Fitting an antibody Fv to an ArsR-type helix-turn-helix domain

A binder at this site must cover nonpolar side chains, polar groups and charges that lie close together, while making up for the water it displaces from the polar ones. The target is an HTH arsR-type domain-containing protein from unclassified Armatimonadota, and the site spans helices, strands and loops.

Target sequence: MDEVFKALGDPTRLRIVRMLAENGEVCVCKIVDELGIGQPAVSHHIGKLKQTGLLHSRREGQWIHYSLNIEAFETRPLAFLGDIVSTARQHVGKVSAACCE

Starting Fv: VH: EVQLVESGGGLVKPGGSLKLSCAASGFTISDYDMSWVRQTPEKRLEWVAMIFDYDSFTYYPDSVKGRFTISRDNAKNTLYLQMSSLRSEDTAMYYCARFYEDYGFDYWGQGTLVTVSS VL: DIQMTQSPASQSASLGESVTITCLASQTIRDQLAWYQQKPGKSPQLLIYAADNLADGVPSRFSGSGSGTKFSFKISSLQAEDFVSYYCQQYLRFPLTFGGGTKLEIK

The two are predicted to dock like this:
Amino acid sequence: MDEVFKALGDPTRLRIVRMLAENGEVCVCKIVDELGIGQPAVSHHIGKLKQTGLLHSRREGQWIHYSLNIEAFETRPLAFLGDIVSTARQHVGKVSAACCE
Amino acid sequence: EVQLVESGGGLVKPGGSLKLSCAASGFTISDYDMSWVRQTPEKRLEWVAMIFDYDSFTYYPDSVKGRFTISRDNAKNTLYLQMSSLRSEDTAMYYCARFYEDYGFDYWGQGTLVTVSS
Amino acid sequence: DIQMTQSPASQSASLGESVTITCLASQTIRDQLAWYQQKPGKSPQLLIYAADNLADGVPSRFSGSGSGTKFSFKISSLQAEDFVSYYCQQYLRFPLTFGGGTKLEIK
């Protein structure tokens, strides 16, 4: 779980995720064009995201296309955050034992 | 101190194979994207392989794709280039180089010579 | 593939002069261009990244400029150690490609 949040904890990777969310499947060359950084840097960030299972890839000849793995987002980071919020709501107003002296 | 030291070069016949090594010190190799760059006898610089810090992604130019494989052993802090089906045009000084974000190749090794000759 | 055309292939100059080396890209590379210095018998060393940023420890007599397809590298007030080879390199897209190099020779 922490690998997923580490992968998302970068401004460039969040821009990639947003771009894929808005455009569906996107070729790496288009991602390079939109981000304004070089392909090695784009490929570095894509790999961080893909390594955690958050992206699908599809090879078409010499080109690679990327899209969000929506199910992975739903079942992993979103579900975790949902559980945290739900648990916290159940314990609103609870106070643990007295403070240490 | 960042250092990259290549080894494993030598004379090989066309069609042969060779494995180059690059020992890194002063940094953890798994924290960086690493590359091999070669310099031909005509002094042209040619990029030949890149491996990202997550190991699942490698890239090659068409001239070596299918013949060269970049890899690394993080426990030994060492980068490798496995070369096969070598041709005379692969004759070059082979450098290992570190690629850092949008800075280009910020550190290079000393090189190891590969000669492909009958 | 992005072709990098570097000119001149060689250049003669005197100590204290200034020289300019040019790289042309076959298509836009925005600012994703590096310049390297290579002394005889040594590996290349990064001088400039992102077209106009000096790498750490690089003397201020070196400078770069340009964006898109045309880039310039300038050495002001040439020193004896500057009469070596220089290469540009684009890193916008794979395959990463280098210019043909410029050998700077003392008159």

All structures and binding outcomes here are computed predictions, not measurements. Binder residues carry H: for the heavy chain or L: for the light chain, target residues have no prefix, and numbering is sequential along each chain. Each variant is built on and compared with the reference, the best design so far, which is initially the starting Fv.

Variant 1. H:D33 in CDR-H1 touches and hydrogen-bonds to H44, while H:Y59 in CDR-H2 hydrogen-bonds to S43. What is the verdict on H:D33L with H:Y59W? Result: Favourable. Predicted binding improves, and this becomes the reference. The leucine rests on P40 and the tryptophan on Q62, which also gains contacts with H:Y60 and H:K65. Added nonpolar contact may outweigh the loss of the old hydrogen bonds and of a salt bridge between H:D53 and K48.

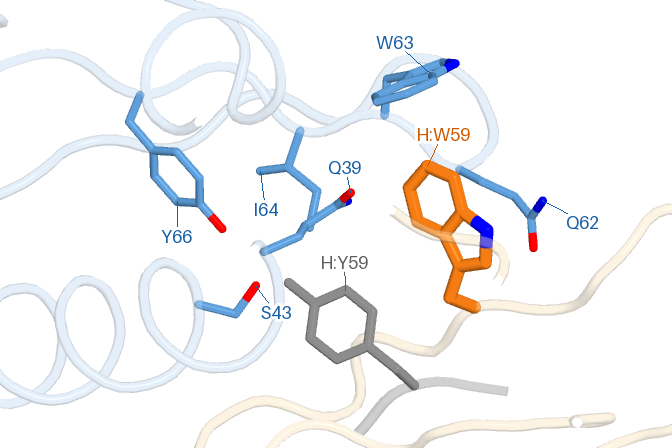
H:Y59W beside S43, Q62, W63 and I64, with the old side chain gray, the new one orange and target residues blue. Here and below, any dashes link polar atoms that lie close in one sampled model; the discussion ignores those that don't recur across predictions.

Variant 2. H:W59 lies against Q62, and H:E101 in CDR-H3 only grazes A41. Would H:W59I with H:E101L make a stronger or a weaker candidate? Result: Neither; it is predicted to be about equivalent, so the reference stays. The isoleucine has no lasting partner and the Q62 contacts disappear, but the leucine meets A41 and H44. A gain at one position may offset a loss at the other.

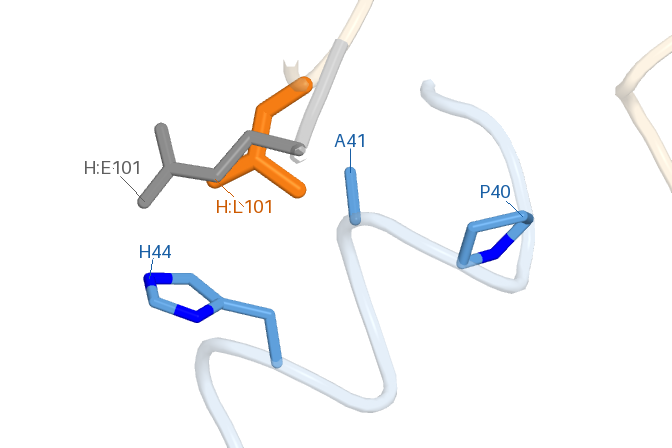
H:E101L with P40, A41 and H44.

Variant 3. In CDR-H2, H:D53 touches and hydrogen-bonds to H44, and H:F57 leans on I64. Is the variant with H:D53S and H:F57E predicted to bind more tightly than the reference? Result: Yes, and both edits carry forward. The serine keeps the bond to H44. The glutamate still reaches I64 and adds salt bridges to K50 and R59, so the pair probably moves a negative charge to where the target can better complement it.

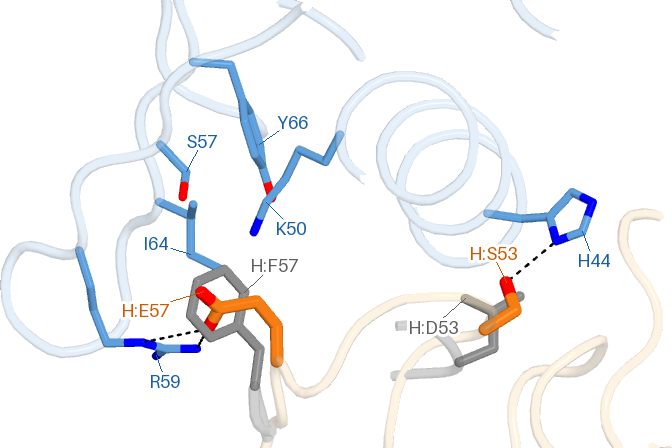
H:F57E and H:D53S among H44, K50, R59 and I64.

Variant 4. H:F52 in CDR-H2 contacts S43, and L:R93 in CDR-L3 forms a salt bridge with the target's D33. How do H:F52V and L:R93L fare? Result: Favourably, with better computed binding, and this is the new reference. The valine still meets S43, while the leucine settles against V32, Q39 and W63. H:E57 trades its R59 bridge for a hydrogen bond to Y66, and H:W59 shifts from Q62 to I64. Covering the largely nonpolar patch plausibly repays the lost charge pairs.

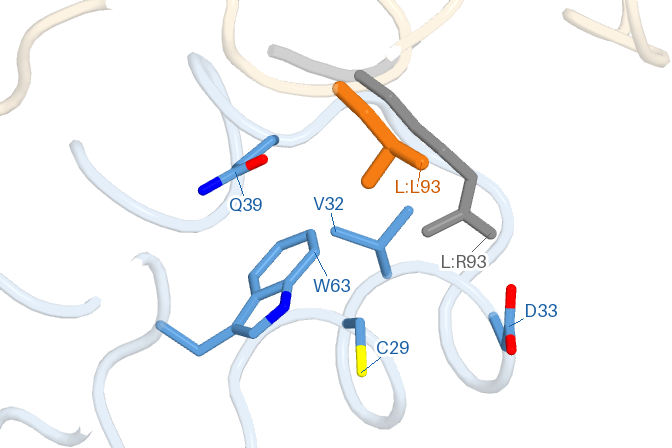
L:R93L near the target's V32, D33, Q39 and W63.

Variant 5. H:S53 hydrogen-bonds to H44, and its neighbour H:Y54 lies along H44, G47, K48 and Q51. Would H:S53Q with H:Y54H strengthen or weaken the candidate? Result: Weaken it, by prediction, and neither edit is kept. The glutamine touches G47 but makes no bond to H44, and the histidine reaches only Q51. This helix face seems to suit a short polar residue beside a six-membered ring.

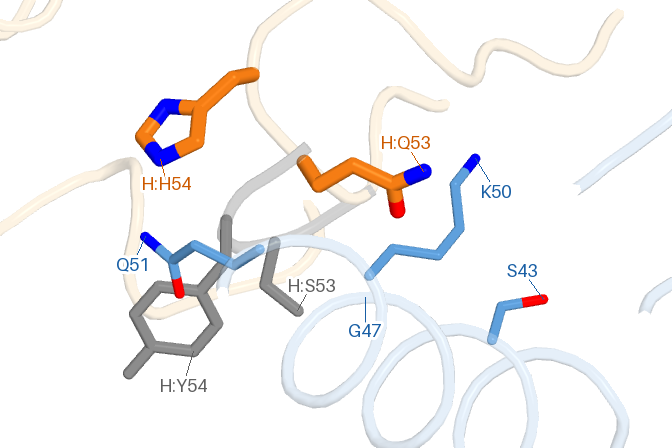
H:Y54H and H:S53Q with G47, K50 and Q51, the old binder laid onto the new pose.

Variant 6. H:Y54 covers that same helix face, whereas H:Y100 in CDR-H3 has no persistent target contact. Are H:Y54F and H:Y100N expected to tighten binding? Result: Yes, modelled binding is tighter, and the variant becomes the reference. The phenylalanine keeps the tyrosine's partners, the asparagine also lacks a lasting contact, and H:E101 now rests on A41. The hydroxyl at H:54 appears dispensable, but these contacts do not clearly explain the gain.

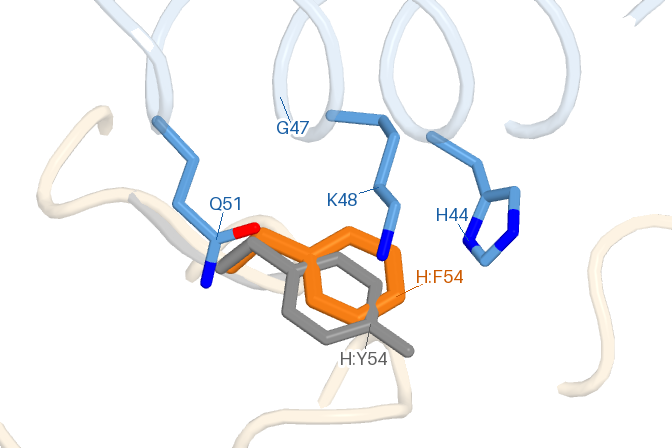
H:Y54F against H44, G47, K48 and Q51.

Variant 7. H:L33 sits on P40, while L:L92 in CDR-L3 touches V32 and shares a backbone hydrogen bond with Q39. What is the verdict on H:L33N with L:L92Q? Result: Unfavourable, with weaker predicted binding; the reference holds. The asparagine swaps packing for a hydrogen bond to the P40 backbone. The glutamine keeps the Q39 bond but leaves V32. Amides are costly to strip of water and probably cover proline and valine less well than leucines do.

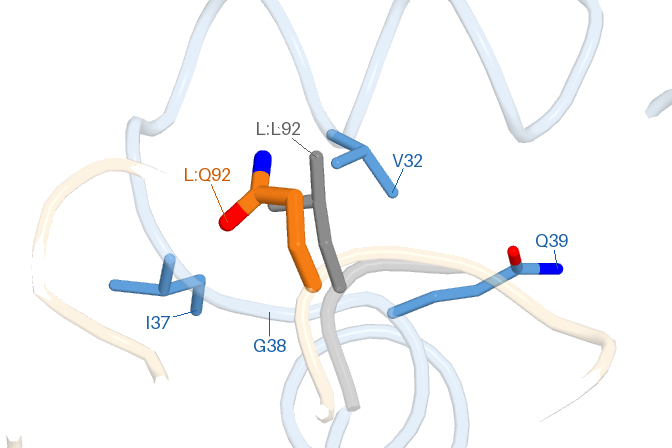
L:L92Q beside V32, I37, G38 and Q39.

Variant 8. L:R30 in CDR-L1 lies over G36, and L:L93 contacts V32, Q39 and W63. Is the candidate stronger or weaker with L:R30G and L:L93Y? Result: Weaker in the prediction, so both edits are dropped. The glycine loses G36. The tyrosine touches C29 and V32 and hydrogen-bonds to the target's D33, but gives up Q39 and W63. H:E57 also loses its K50 salt bridge, and any of these losses could contribute.

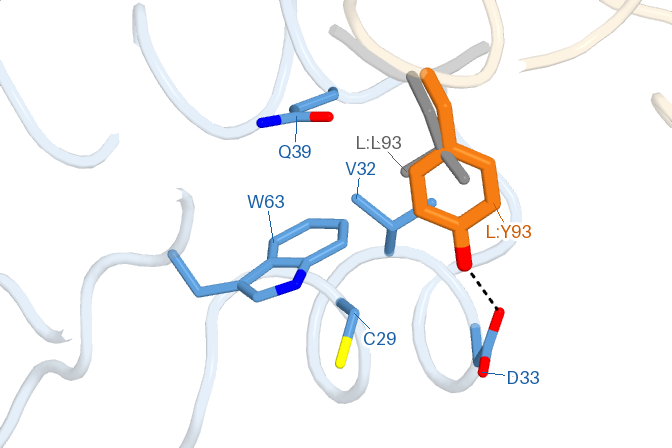
L:L93Y with the target's C29, V32, D33 and W63.

Variant 9. In the current reference, H:W59 nestles against V28, W63 and I64, and H:E101 against A41 and H44. Do H:W59Y and H:E101F give tighter binding? Result: No; predicted binding is far weaker, and the reference stands. The complex cannot be placed reliably, so there are no new contacts to explain the drop. A smaller ring at H:59 or crowding at H:101 is only a possible cause.

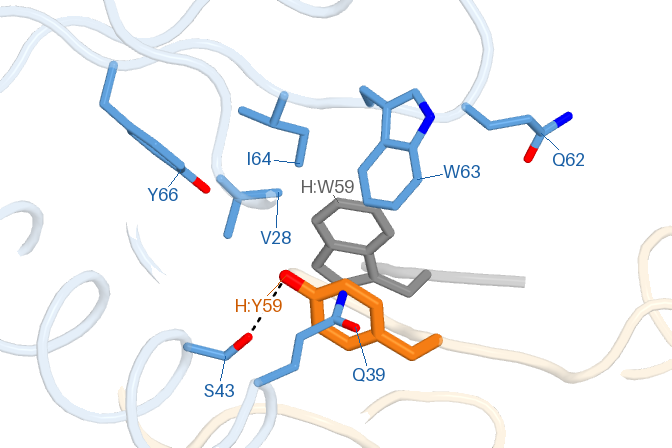
H:W59Y shown with V28, W63, I64 and Y66.

Variant 10. H:L33 contacts P40, and L:R30 contacts G36. How does the pair H:L33Y and L:R30Y fare? Result: Very unfavourably. Computed binding is much weaker, and the pair is discarded. Both tyrosines keep those partners, and H:Y33 adds hydrogen bonds to P40 and H44. However, H:V52 leaves S43, H:S53 loses its H44 bond and H:D55 no longer rests on K50, suggesting that the bulkier ring at H:33 displaces CDR-H2.

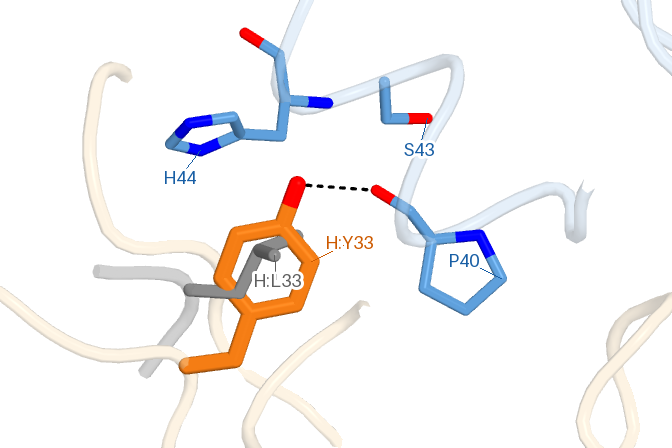
H:L33Y next to P40, S43 and H44.

Variant 11. H:E57 pairs with K50, touches I64 and hydrogen-bonds to Y66, while L:Y91 in CDR-L3 skims G38, Q39 and P40. Would H:E57D with L:Y91W be a stronger or a weaker candidate? Result: Far weaker, as modelled, leaving the reference in place. The aspartate retains only K50, probably because it is a methylene shorter. The tryptophan stays marginal, though its bulk may contribute, and H:F54 and H:E101 both lose H44.

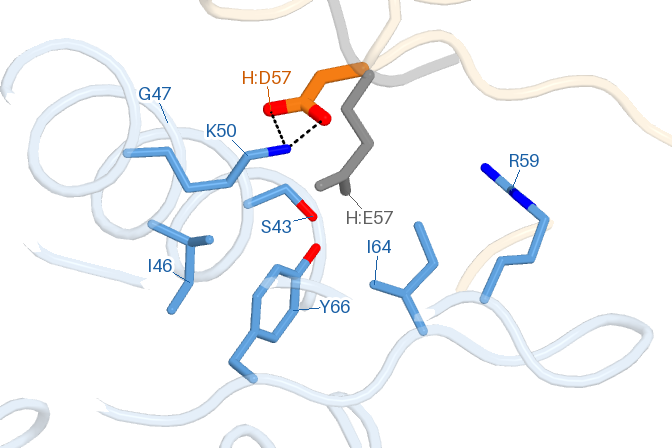
H:E57D among K50, R59, I64 and Y66.

Variant 12. H:L33 covers P40, and L:L93 fits against V32, Q39 and W63. Does the variant with H:L33Y and L:L93F bind more tightly? Result: No; it is expected to bind far more weakly and is not kept. No dependable bound arrangement emerges, so contacts offer no explanation. Together with variants 8 and 10, it hints that rings fit these positions less well than leucine.

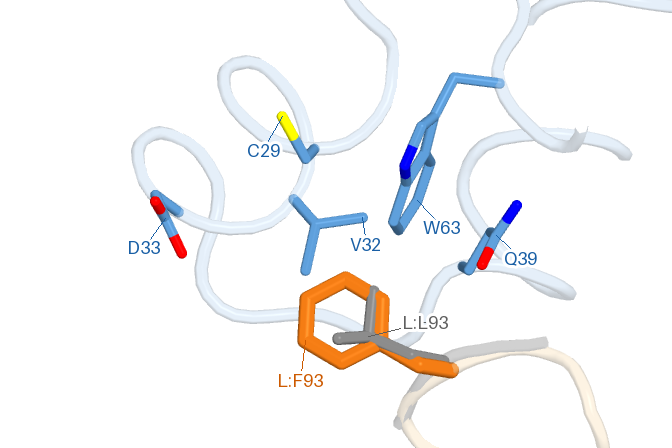
L:L93F shown with C29, V32, Q39 and W63.

Variant 13. H:E57 engages K50, I64 and Y66, and L:L93 engages V32, Q39 and W63. What is the verdict on H:E57L with L:L93Y? Result: Strongly unfavourable for predicted binding, so the reference remains. H:L57 merely brushes G47 and Y66, and H:S53 and H:F54 both lose H44. The tyrosine keeps the old partners and adds C29, which makes the missing carboxylate a likely contributor, although neither edit is tested alone.

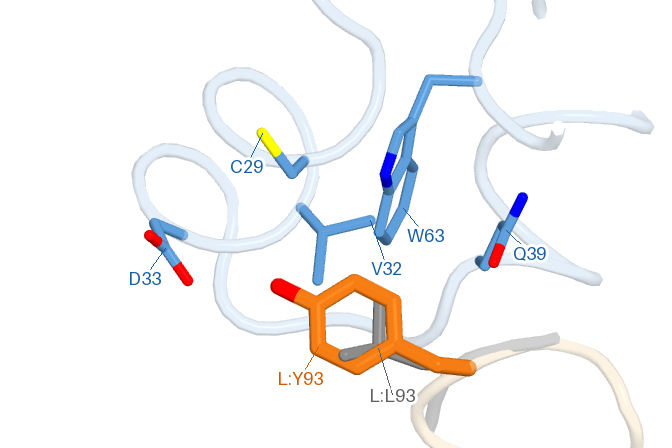
L:L93Y against C29, V32, Q39 and W63.

Variant 14. H:W59 meets V28, W63 and I64, while L:L93 shares W63 and also meets V32 and Q39. Would H:W59Y and L:L93Q strengthen or weaken the candidate? Result: They are predicted to weaken it greatly and are left behind. The tyrosine only grazes Q39, S43, I64 and Y66, and the glutamine hardly reaches Q39. H:E57 regains its R59 salt bridge, apparently too little to repay uncovering the nonpolar surface around W63.

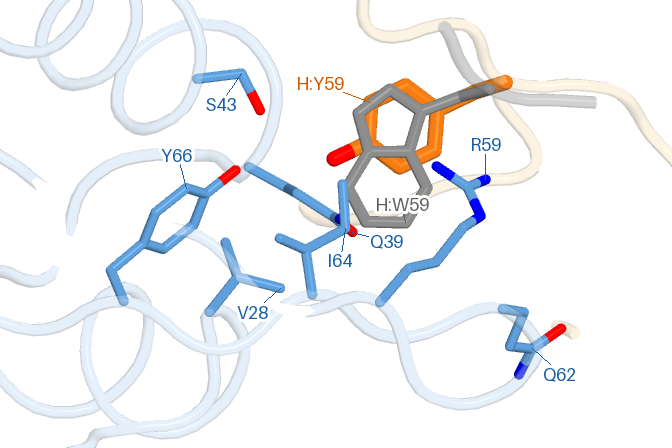
H:W59Y near V28, Q39, S43, I64 and Y66.

Variant 15. H:D31 in CDR-H1 has only faint contact with H44, as does L:L96 in CDR-L3 with P40. Do H:D31L and L:L96M make binding tighter? Result: No, computed binding is essentially unchanged, and the reference is retained. The new side chains are just as peripheral as the old ones. Extra hydrophobicity presumably earns little where it buries little of the target.

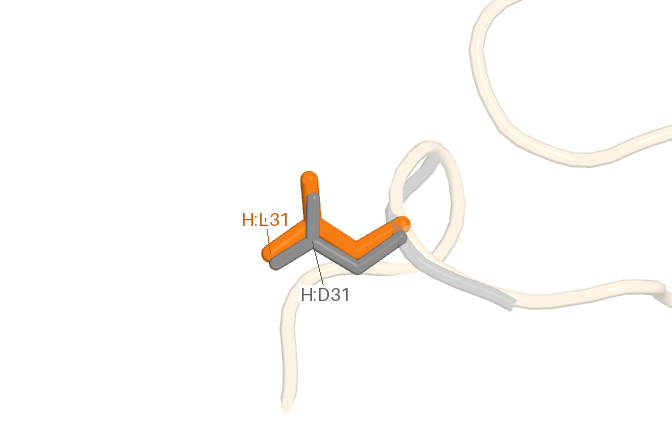
H:D31L, with no target residue close enough to be drawn.

Variant 16. L:Y91 skims G38, Q39 and P40, while L:F94 in the same loop presses on Q39 and P40 and hydrogen-bonds to Q39 through its own backbone. How do L:Y91M and L:F94N fare? Result: Unfavourably, with far weaker modelled binding; neither is adopted. The methionine remains marginal, and the asparagine keeps Q39 but loses P40. Although H:M50 now reaches P40, losing the aromatic cover on that proline may be costly.

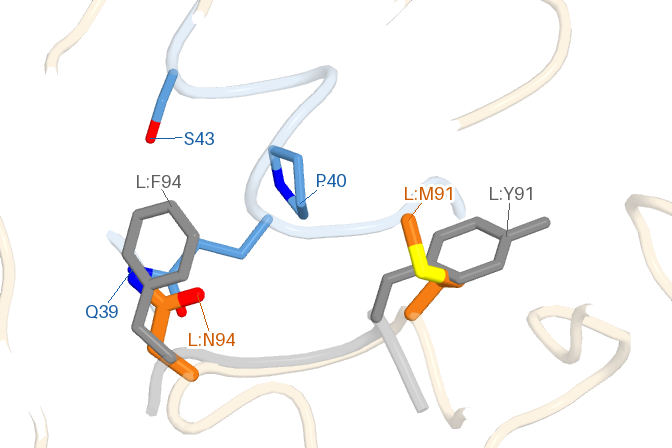
L:F94N and L:Y91M with Q39, P40 and S43.

The best design overall is variant 6, which carries H:D33L, H:F52V, H:D53S, H:Y54F, H:F57E, H:Y59W, H:Y100N and L:R93L. It is predicted to bind far better than the starting Fv, with moderate confidence in its modelled interface.

Final Fv: VH: EVQLVESGGGLVKPGGSLKLSCAASGFTISDYLMSWVRQTPEKRLEWVAMIVSFDSETWYPDSVKGRFTISRDNAKNTLYLQMSSLRSEDTAMYYCARFNEDYGFDYWGQGTLVTVSS VL: DIQMTQSPASQSASLGESVTITCLASQTIRDQLAWYQQKPGKSPQLLIYAADNLADGVPSRFSGSGSGTKFSFKISSLQAEDFVSYYCQQYLLFPLTFGGGTKLEIK

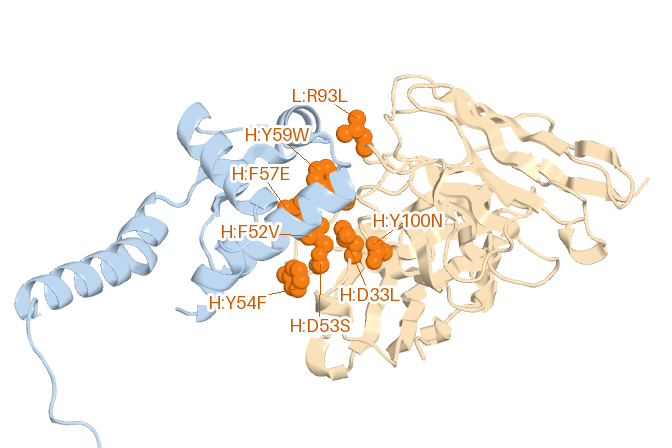
The whole final complex, with the target pale blue, the binder pale orange and side chains that differ from the start as orange spheres.

What does this target want from a binder? Because the edits come in pairs, preferences at single positions are inferences. The predictions favour nonpolar cover in two places: around W63, from tryptophan at H:59 and leucine at L:93, and over P40, from leucine at H:33 and phenylalanines at H:99 and L:94. Leucine at L:92 adds contact with V32, and the CDR-L3 backbone holds Q39. Along the helix from S43 to Q51, they favour valine at H:52, a small hydrogen-bonding serine at H:53 and phenylalanine at H:54. At H:57 they favour glutamate, which has the charge for K50 and the reach for Y66.

The predictions disfavour variants that put rings or amides at H:33 or L:93, shorten or neutralise H:E57, or place polar side chains at L:92 or L:94. Swaps at the margins, at H:31 and L:96, appear to buy nothing, and a new hydrogen bond or salt bridge is no assurance of better predicted binding when existing packing is lost.